Q: The target is a transmembrane protein from Rhodopirellula, possibly just one domain of it, and the binder is a nanobody.

Target: MDSFSKTPRFVLKADGLPIGPDTVPSNRETETQVVFGFSSKEHYDAFQKVCSDPVTPYPLVKGYLQNQVEESGGRLQLVMLDADSPTQEVCPAATFQATLTSIEGSSDTVPVSHQLNFDGESLRYDVRRVEPRASAPASG

Starting design: QVQLQESGGGLVQAGGSLRLSCAVSGISVRVANFYWYRQAPGKQRELVAIINVFGIINYADSAKGRFTISRDNTKNTVYLQMDNLKPEDTAVYYCNAKYLSSEYWGQGTQVTVSS

In silico complex, binder last:
Amino acid sequence: MDSFSKTPRFVLKADGLPIGPDTVPSNRETETQVVFGFSSKEHYDAFQKVCSDPVTPYPLVKGYLQNQVEESGGRLQLVMLDADSPTQEVCPAATFQATLTSIEGSSDTVPVSHQLNFDGESLRYDVRRVEPRASAPASG
Amino acid sequence: QVQLQESGGGLVQAGGSLRLSCAVSGISVRVANFYWYRQAPGKQRELVAIINVFGIINYADSAKGRFTISRDNTKNTVYLQMDNLKPEDTAVYYCNAKYLSSEYWGQGTQVTVSS
Repeated sequence: MDSFSKTPRFVLKADGLPIGPDTVPSNRETETQVVFGFSSKEHYDAFQKVCSDPVTPYPLVKGYLQNQVEESGGRLQLVMLDADSPTQEVCPAATFQATLTSIEGSSDTVPVSHQLNFDGESLRYDVRRVEPRASAPASG
Repeated sequence: QVQLQESGGGLVQAGGSLRLSCAVSGISVRVANFYWYRQAPGKQRELVAIINVFGIINYADSAKGRFTISRDNTKNTVYLQMDNLKPEDTAVYYCNAKYLSSEYWGQGTQVTVSS
């Protein structure tokens, strides 16, 4: 899992509202909010090609992220990054806060903080925090 | 204000059919993930069927081949068609919706299958 991904520029909407997958909590934390995020139209188009129902890309603007972060209530808030399909087996994710910081700093990358693993039985994602210090060991 | 109202439960003989409805107000069924759960007396609530925001569906093993989940975006309603009912299907059936971090439950509808 790469430590950074491309900064998402789009989220998916249906009927004018952001949409996202459901999750299976990996511990007893508060509920997790996940939206689908895409760094480019090409990634969005690949995702949309495998959707049976229509979805719409919507620009991921800092005002939306600011409001969501301010209203978080302690929830974990994630952008699922450049998934290829609604059933992508493994996908990196970044927090809304990290995404907002990247957008405010005009960065092309966002730090990956979580990994989402699809459970085909429940149609939900298992959420795991990834280590910020990748174990590129002192192999030396 | 989001509300879920189940209906369509009742008493039915084994081998019979029922269609449960979950009428949704305050949010479009198009944007949320929907679940049917059931709970029999003295047992844990169990998942029966799922339809997610993309229309992808899955069923618990006990429901496969007998139950069909669907949604009607025009009526803003989610359905559970239950065929070939068995006494072990007796339970209160609950509609559950998840939209992002928000979760909503109906009050439940009783299904009783007599042998």

How does the nanobody sit?

A: All structures and binding effects here are computed, not measured. Numbering runs sequentially along each chain, with no antibody scheme.

In the binder's CDR1, Ser28 and Arg30 meet target Asp15, while Val31 rests on target Ala14, Leu17 and Ile19. CDR2 sets Phe54 in a hydrophobic pocket that includes target Phe36, Phe47 and Pro86. In CDR3, Lys98 forms a salt bridge with target Asp22, and Tyr99 hydrogen-bonds to the backbone of target Pro18.

Q: I'm thinking about V31W, G55R, L100I and S101G for the binder. Worth it?

A: Probably not; binding is predicted to fall. Binder Arg55 gains a salt bridge with target Asp53, but Trp31 loses valine's packing against target Leu17 and Ile19, perhaps because it is too bulky. Ile100 shifts from target Ile19 to Leu17, and Gly101 gives up a hydrogen bond to target Arg75.

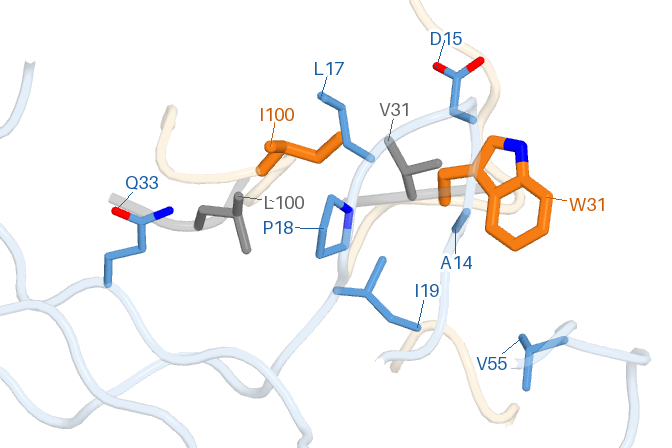
V31W and L100I near target Ala14, Leu17 and Ile19, with old side chains gray, new ones orange and target residues blue. In every panel, a dashed line is a polar contact in that particular model; the description keeps to bonds found in a majority of the models.

Q: Do R30Y, F54Y, K98N and L100I strengthen or weaken the complex?

A: They are predicted to weaken it greatly. Binder Asn98 cannot keep the salt bridge to target Asp22, and Tyr30 loses target Asp15 and Pro54. Removing positive charge beside these aspartates may be costly. Binder Tyr54 stays in the greasy pocket but brings a polar hydroxyl, while Ile100 trades target Ile19 for Gln33.

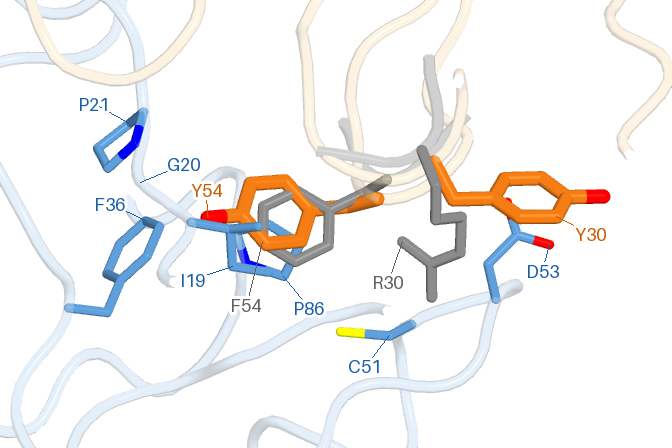
F54Y and R30Y near target Ile19, Phe36, Asp53 and Pro86.

Q: Where does a design with S28N, I50F, I56Y and S101N stand relative to the parent sequence?

A: Far behind in predicted binding. In the parent sequence, Ile50 and Ile56 lie against target Leu123, and the serines hydrogen-bond to target Asp15 and Arg75. Aromatic rings might crowd that leucine, but the new design has no reliable placement, so contacts cannot explain the result.

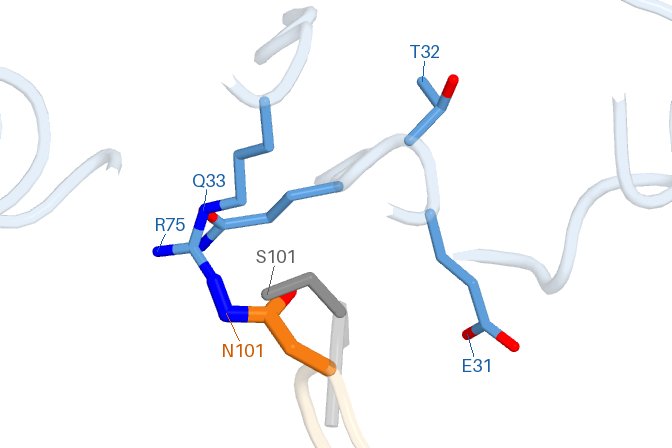
S101N near target Glu31, Gln33 and Arg75.

Q: With V31N, Y35K, S101Y and E103R, is binding tightened or loosened?

A: Much loosened, by the look of the prediction. E103R might have eased repulsion from target Glu31, but the design also replaces the binder's hydrophobic Val31 and its Tyr35, which met target Asp22 and Arg124. How it would sit is uncertain, leaving the cause open.

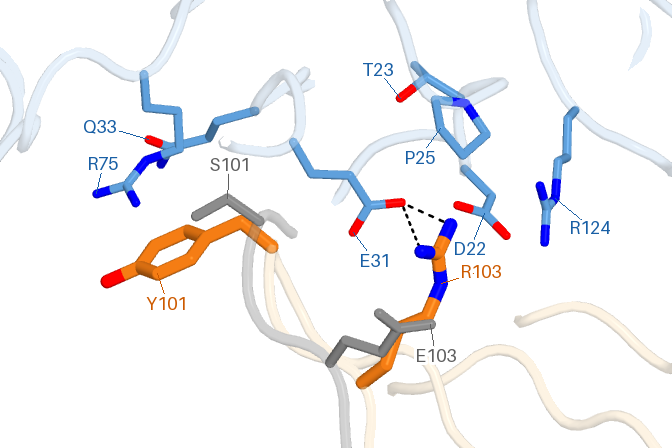
S101Y and E103R near target Glu31, Gln33 and Arg75.

Q: Are F54L and K98R worth making?

A: Probably, yes. A gain in binding is predicted, and both enter the parent sequence. Binder Leu54 keeps target Phe36, Phe47 and Pro86, though it touches less of the pocket. Arg98 preserves the salt bridge to target Asp22 while approaching the target's positively charged Arg124. These contacts don't readily explain the gain.

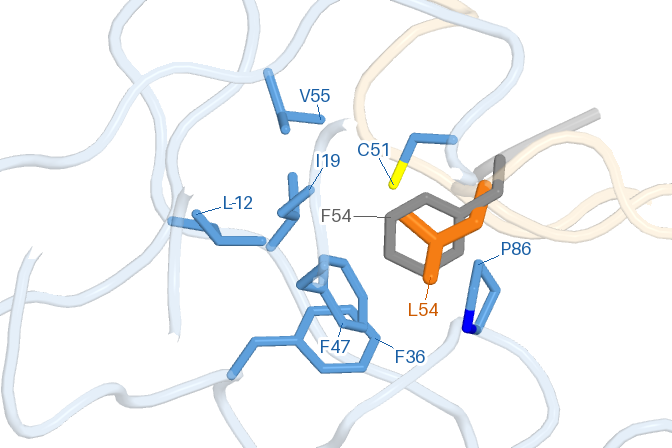
F54L among target Phe36, Phe47, Cys51 and Pro86.

Q: Would N52T and S101G make the complex stronger or weaker?

A: Stronger, as modelled, so both are carried forward. Binder Thr52 settles against target Leu123, which asparagine only grazed, plausibly helped by its methyl group. Gly101 drops the hydrogen bond to target Arg75. Elsewhere, binder Asn33 gains a hydrogen bond to the backbone of target Gly20, and Arg98 switches its salt bridge from target Asp22 to Glu31.

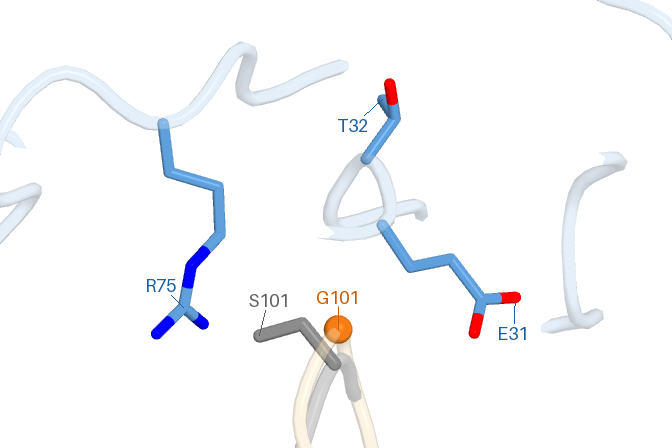
S101G near target Glu31, Thr32 and Arg75.

Q: How does V31F with G101L compare with the parent sequence?

A: Its computed binding falls far behind. Binder Leu101 adds packing against target Glu31, Gln33 and Arg75, but Phe31 loses target Leu17 and Ile19, and binder Ser28 and Arg30 let go of target Asp15. As with tryptophan, a large ring seems to displace CDR1.

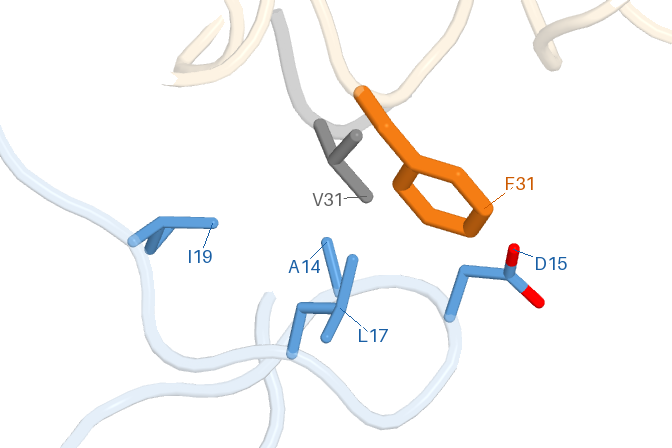
V31F near target Ala14, Asp15, Leu17 and Ile19.

Q: Do S28R, R30Q, L54M and Y99P tighten or loosen binding?

A: They are expected to loosen it sharply. The binder's hydrogen bond and salt bridge to target Asp15 disappear with Ser28 and Arg30. Pro99, which lacks a backbone NH, loses the hydrogen bond to target Pro18. Binder Met54 still occupies the pocket, though without the hydrogen bond to target Ser52.

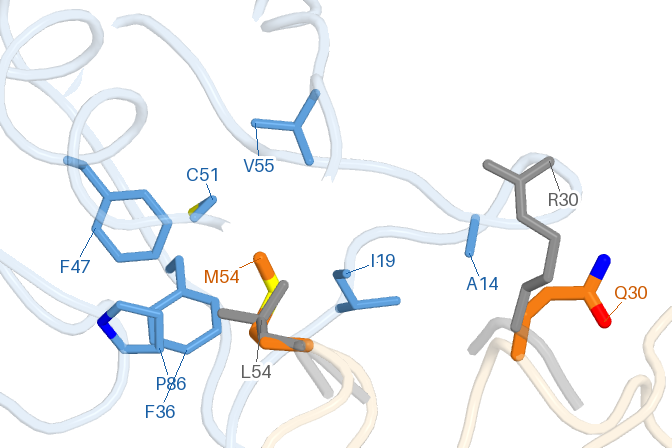
L54M and R30Q near target Ala14, Phe36, Phe47 and Pro86.

Q: What about N33R and I56L? Worth it?

A: Probably not; a large drop in binding is predicted. Binder Arg33 makes a salt bridge with target Asp22, but binder Tyr35 and Tyr37 lose contacts with target Arg124, and Leu56 loses target Leu123. The long arginine may disturb an existing polar network.

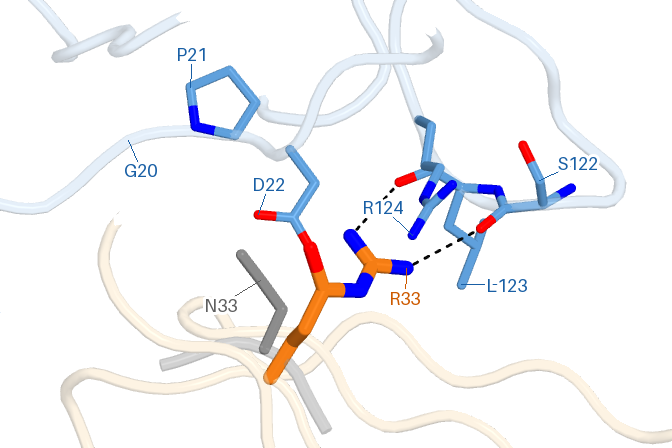
N33R near target Asp22, Ser122, Leu123 and Arg124.

Q: Do V31T, A32L, G55L and I56V strengthen or weaken the complex?

A: They strengthen it in the prediction, and all join the parent sequence. Binder Thr31, similar in shape to valine, keeps target Ala14, Leu17 and Ile19. Leu55 lies against target Ser52 and Asp53, where glycine offered little, and Val56 holds target Thr87 and Leu123. Binder Leu32 makes no lasting contact, while Arg98 regains its salt bridge to target Asp22. No single edit can take the credit.

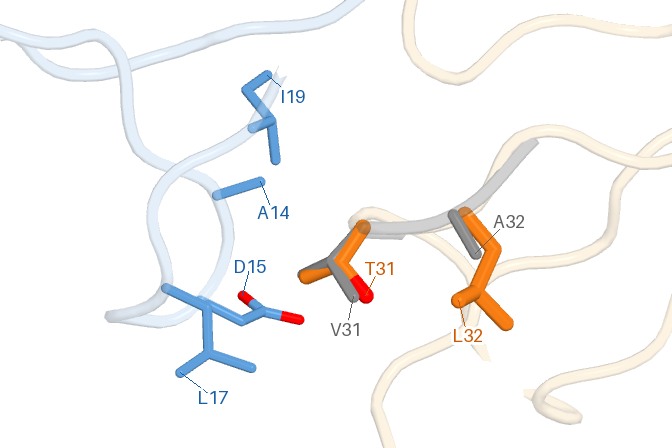
V31T and A32L with target Ala14, Leu17 and Ile19.

Q: Where would I50R, L54V, L55I and R98T leave the design?

A: Far behind the parent sequence in modelled binding. Binder Val54 loses target Phe36 and Phe47, probably being too short to reach them. Thr98 offers target Asp22 a hydrogen bond in place of a salt bridge, and Arg50 puts a charge beside target Leu123. Binder Ile55 keeps leucine's contacts.

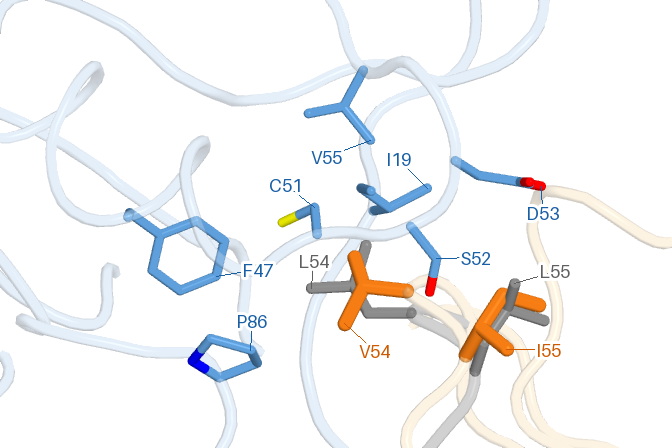
L54V and L55I near target Phe47, Cys51, Ser52 and Asp53.

Q: With T31Y and L100F, is binding tighter or looser?

A: Looser, the prediction suggests. Binder Phe100 adds target Gly20, and Tyr31 hydrogen-bonds to the backbone of target Asp15 but leaves target Ile19. Binder Ile27 and Ser28 lose packing too, again suggesting that a ring fits poorly in this part of CDR1.

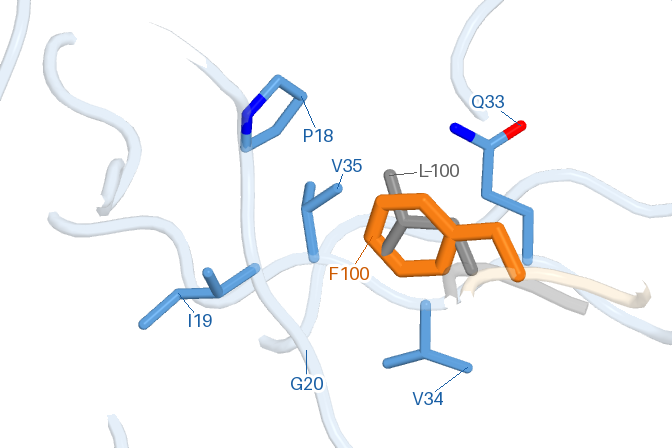
L100F near target Pro18, Ile19, Gly20 and Val35.

Q: Would T31V, I50Y, T52S and Y99I be worthwhile?

A: Probably not; binding is predicted to fall steeply. Binder Ser52, lacking threonine's methyl, leaves target Leu123, though Tyr50 still touches it. Ile99 loses both packing and hydrogen bonding with target Pro18, and Val31 exchanges target Ile19 for Asp15.

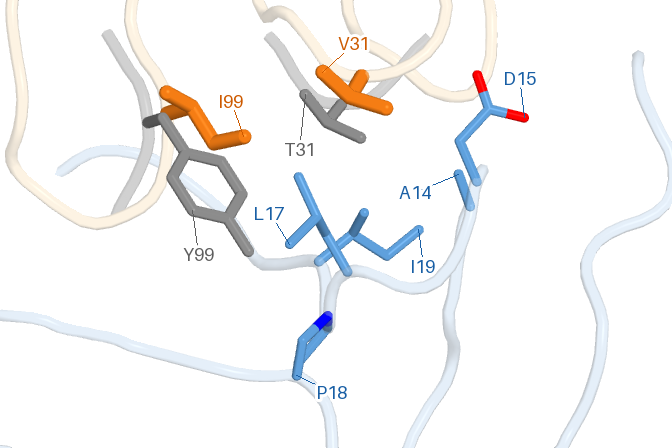
T31V and Y99I near target Leu17, Pro18 and Ile19.

Q: Does T31V with V53S strengthen or weaken the complex?

A: Neither, as computed, so the parent sequence stays. Binder Val31 covers the same patch as threonine. Ser53 only brushes target Ile19, but binder Leu54 now reaches that residue, which may compensate.

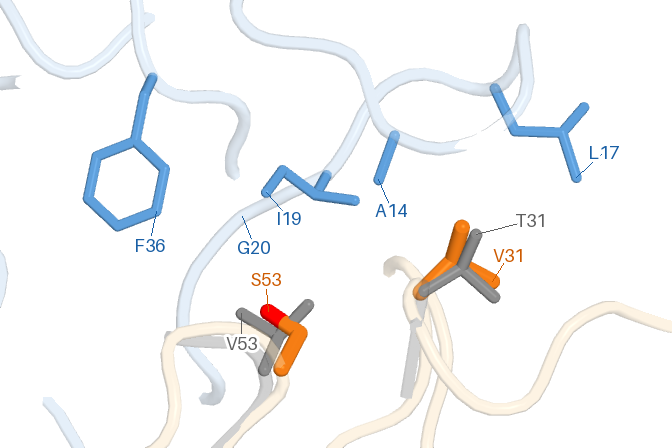
T31V and V53S near target Ala14, Leu17, Ile19 and Gly20.

Q: Where does R30Y with V53Y stand against the parent sequence?

A: Far behind in expected binding. Both tyrosines touch more of the target and hydrogen-bond to its backbone. Yet the salt bridge to target Asp15 is gone, and as binder Tyr53 spreads over target Ile19, Gly20 and Phe36, binder Thr31, Asn33 and Leu54 lose those respective contacts. The ring seems to displace its neighbours.

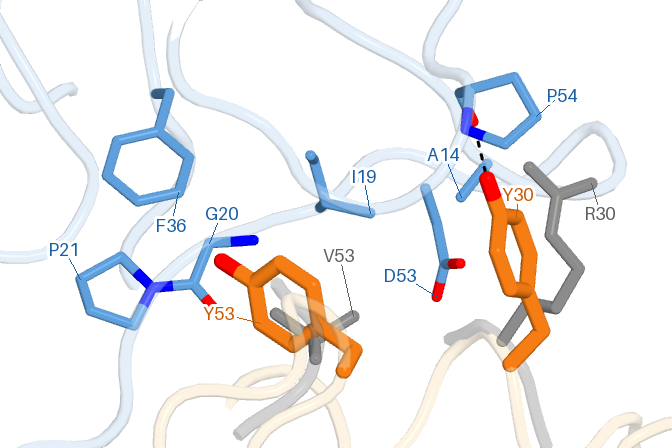
R30Y and V53Y near target Ile19, Gly20, Phe36 and Pro54.

Q: Is binding tightened or loosened by I27R and V56I?

A: Seemingly neither, going by the prediction, and the edits are not kept. Binder Arg27 rests against target Leu17 as isoleucine did, presumably through its aliphatic stem. Ile56 keeps target Thr87 and Leu123 and adds Pro86, without evident benefit.

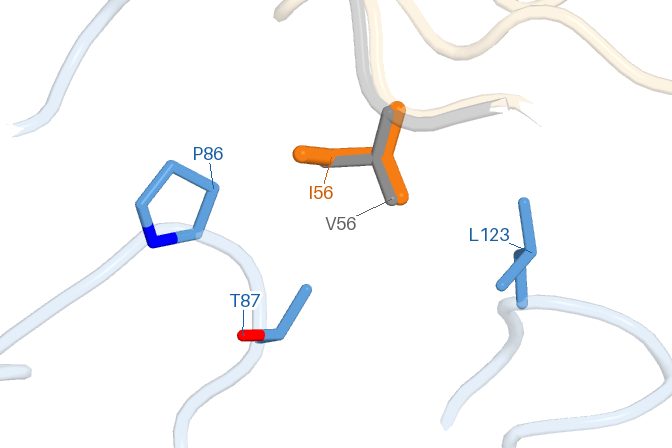
V56I near target Pro86, Thr87 and Leu123.

Q: I'm considering S28M, R98L, Y99K and L100F. Worth it?

A: Probably not; much weaker binding is predicted. Binder Met28 and Leu98 still touch target Asp15 and Asp22, but cannot supply the former hydrogen bond and salt bridge. Lys99 loses target Leu17 and Pro18, while Phe100 leaves target Pro18, Ile19 and Val35 for Arg75.

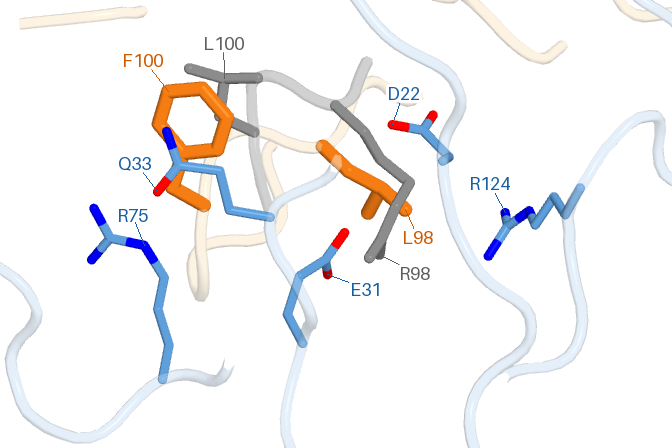
L100F and R98L near target Asp22, Gln33 and Arg75, with the old binder laid onto the new pose.

Q: Which design comes out best overall?

A: The one carrying V31T, A32L, N52T, F54L, G55L, I56V, K98R and S101G. Its predicted binding is far better than the starting design's, and its interface is modelled with confidence.

Final design: QVQLQESGGGLVQAGGSLRLSCAVSGISVRTLNFYWYRQAPGKQRELVAIITVLLVINYADSAKGRFTISRDNTKNTVYLQMDNLKPEDTAVYYCNARYLGSEYWGQGTQVTVSS

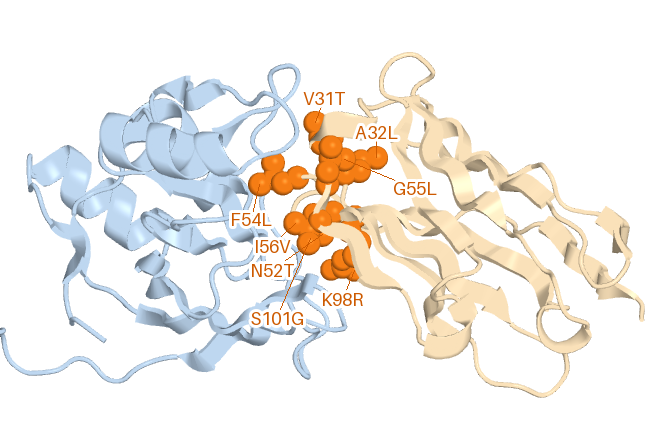
The final complex, with the target pale blue, the binder pale orange and side chains that differ from the start as orange spheres.

Q: So what does this target want from a binder?

A: The edits came in groups, so preferences at single positions are inferences. The predictions favor hydrophobic packing from CDR2: leucine at binder position 54 against target Phe36, Phe47 and Pro86, with Ile50, Thr52 and valine or isoleucine at 56 around target Leu123. Binder Leu55 extends that surface over target Ser52 and Asp53.

They also favor positive charges facing the target's aspartates, with binder Arg30 at target Asp15, binder Arg98 at target Asp22 and the unedited framework Arg71 at target Asp53. Along the target loop from Ala14 to Asp22, they favor a compact valine or threonine at binder position 31, hydrogen bonds from binder Ser28, Asn33, Tyr35 and Tyr99, and packing from Leu100.

On the binder, they argue against aromatic rings at 31 or 50, shortening 54 to valine, removing the charge at 30 or 98, and replacing Tyr99. Larger side chains that add contacts while displacing their neighbours' tend to lower predicted binding.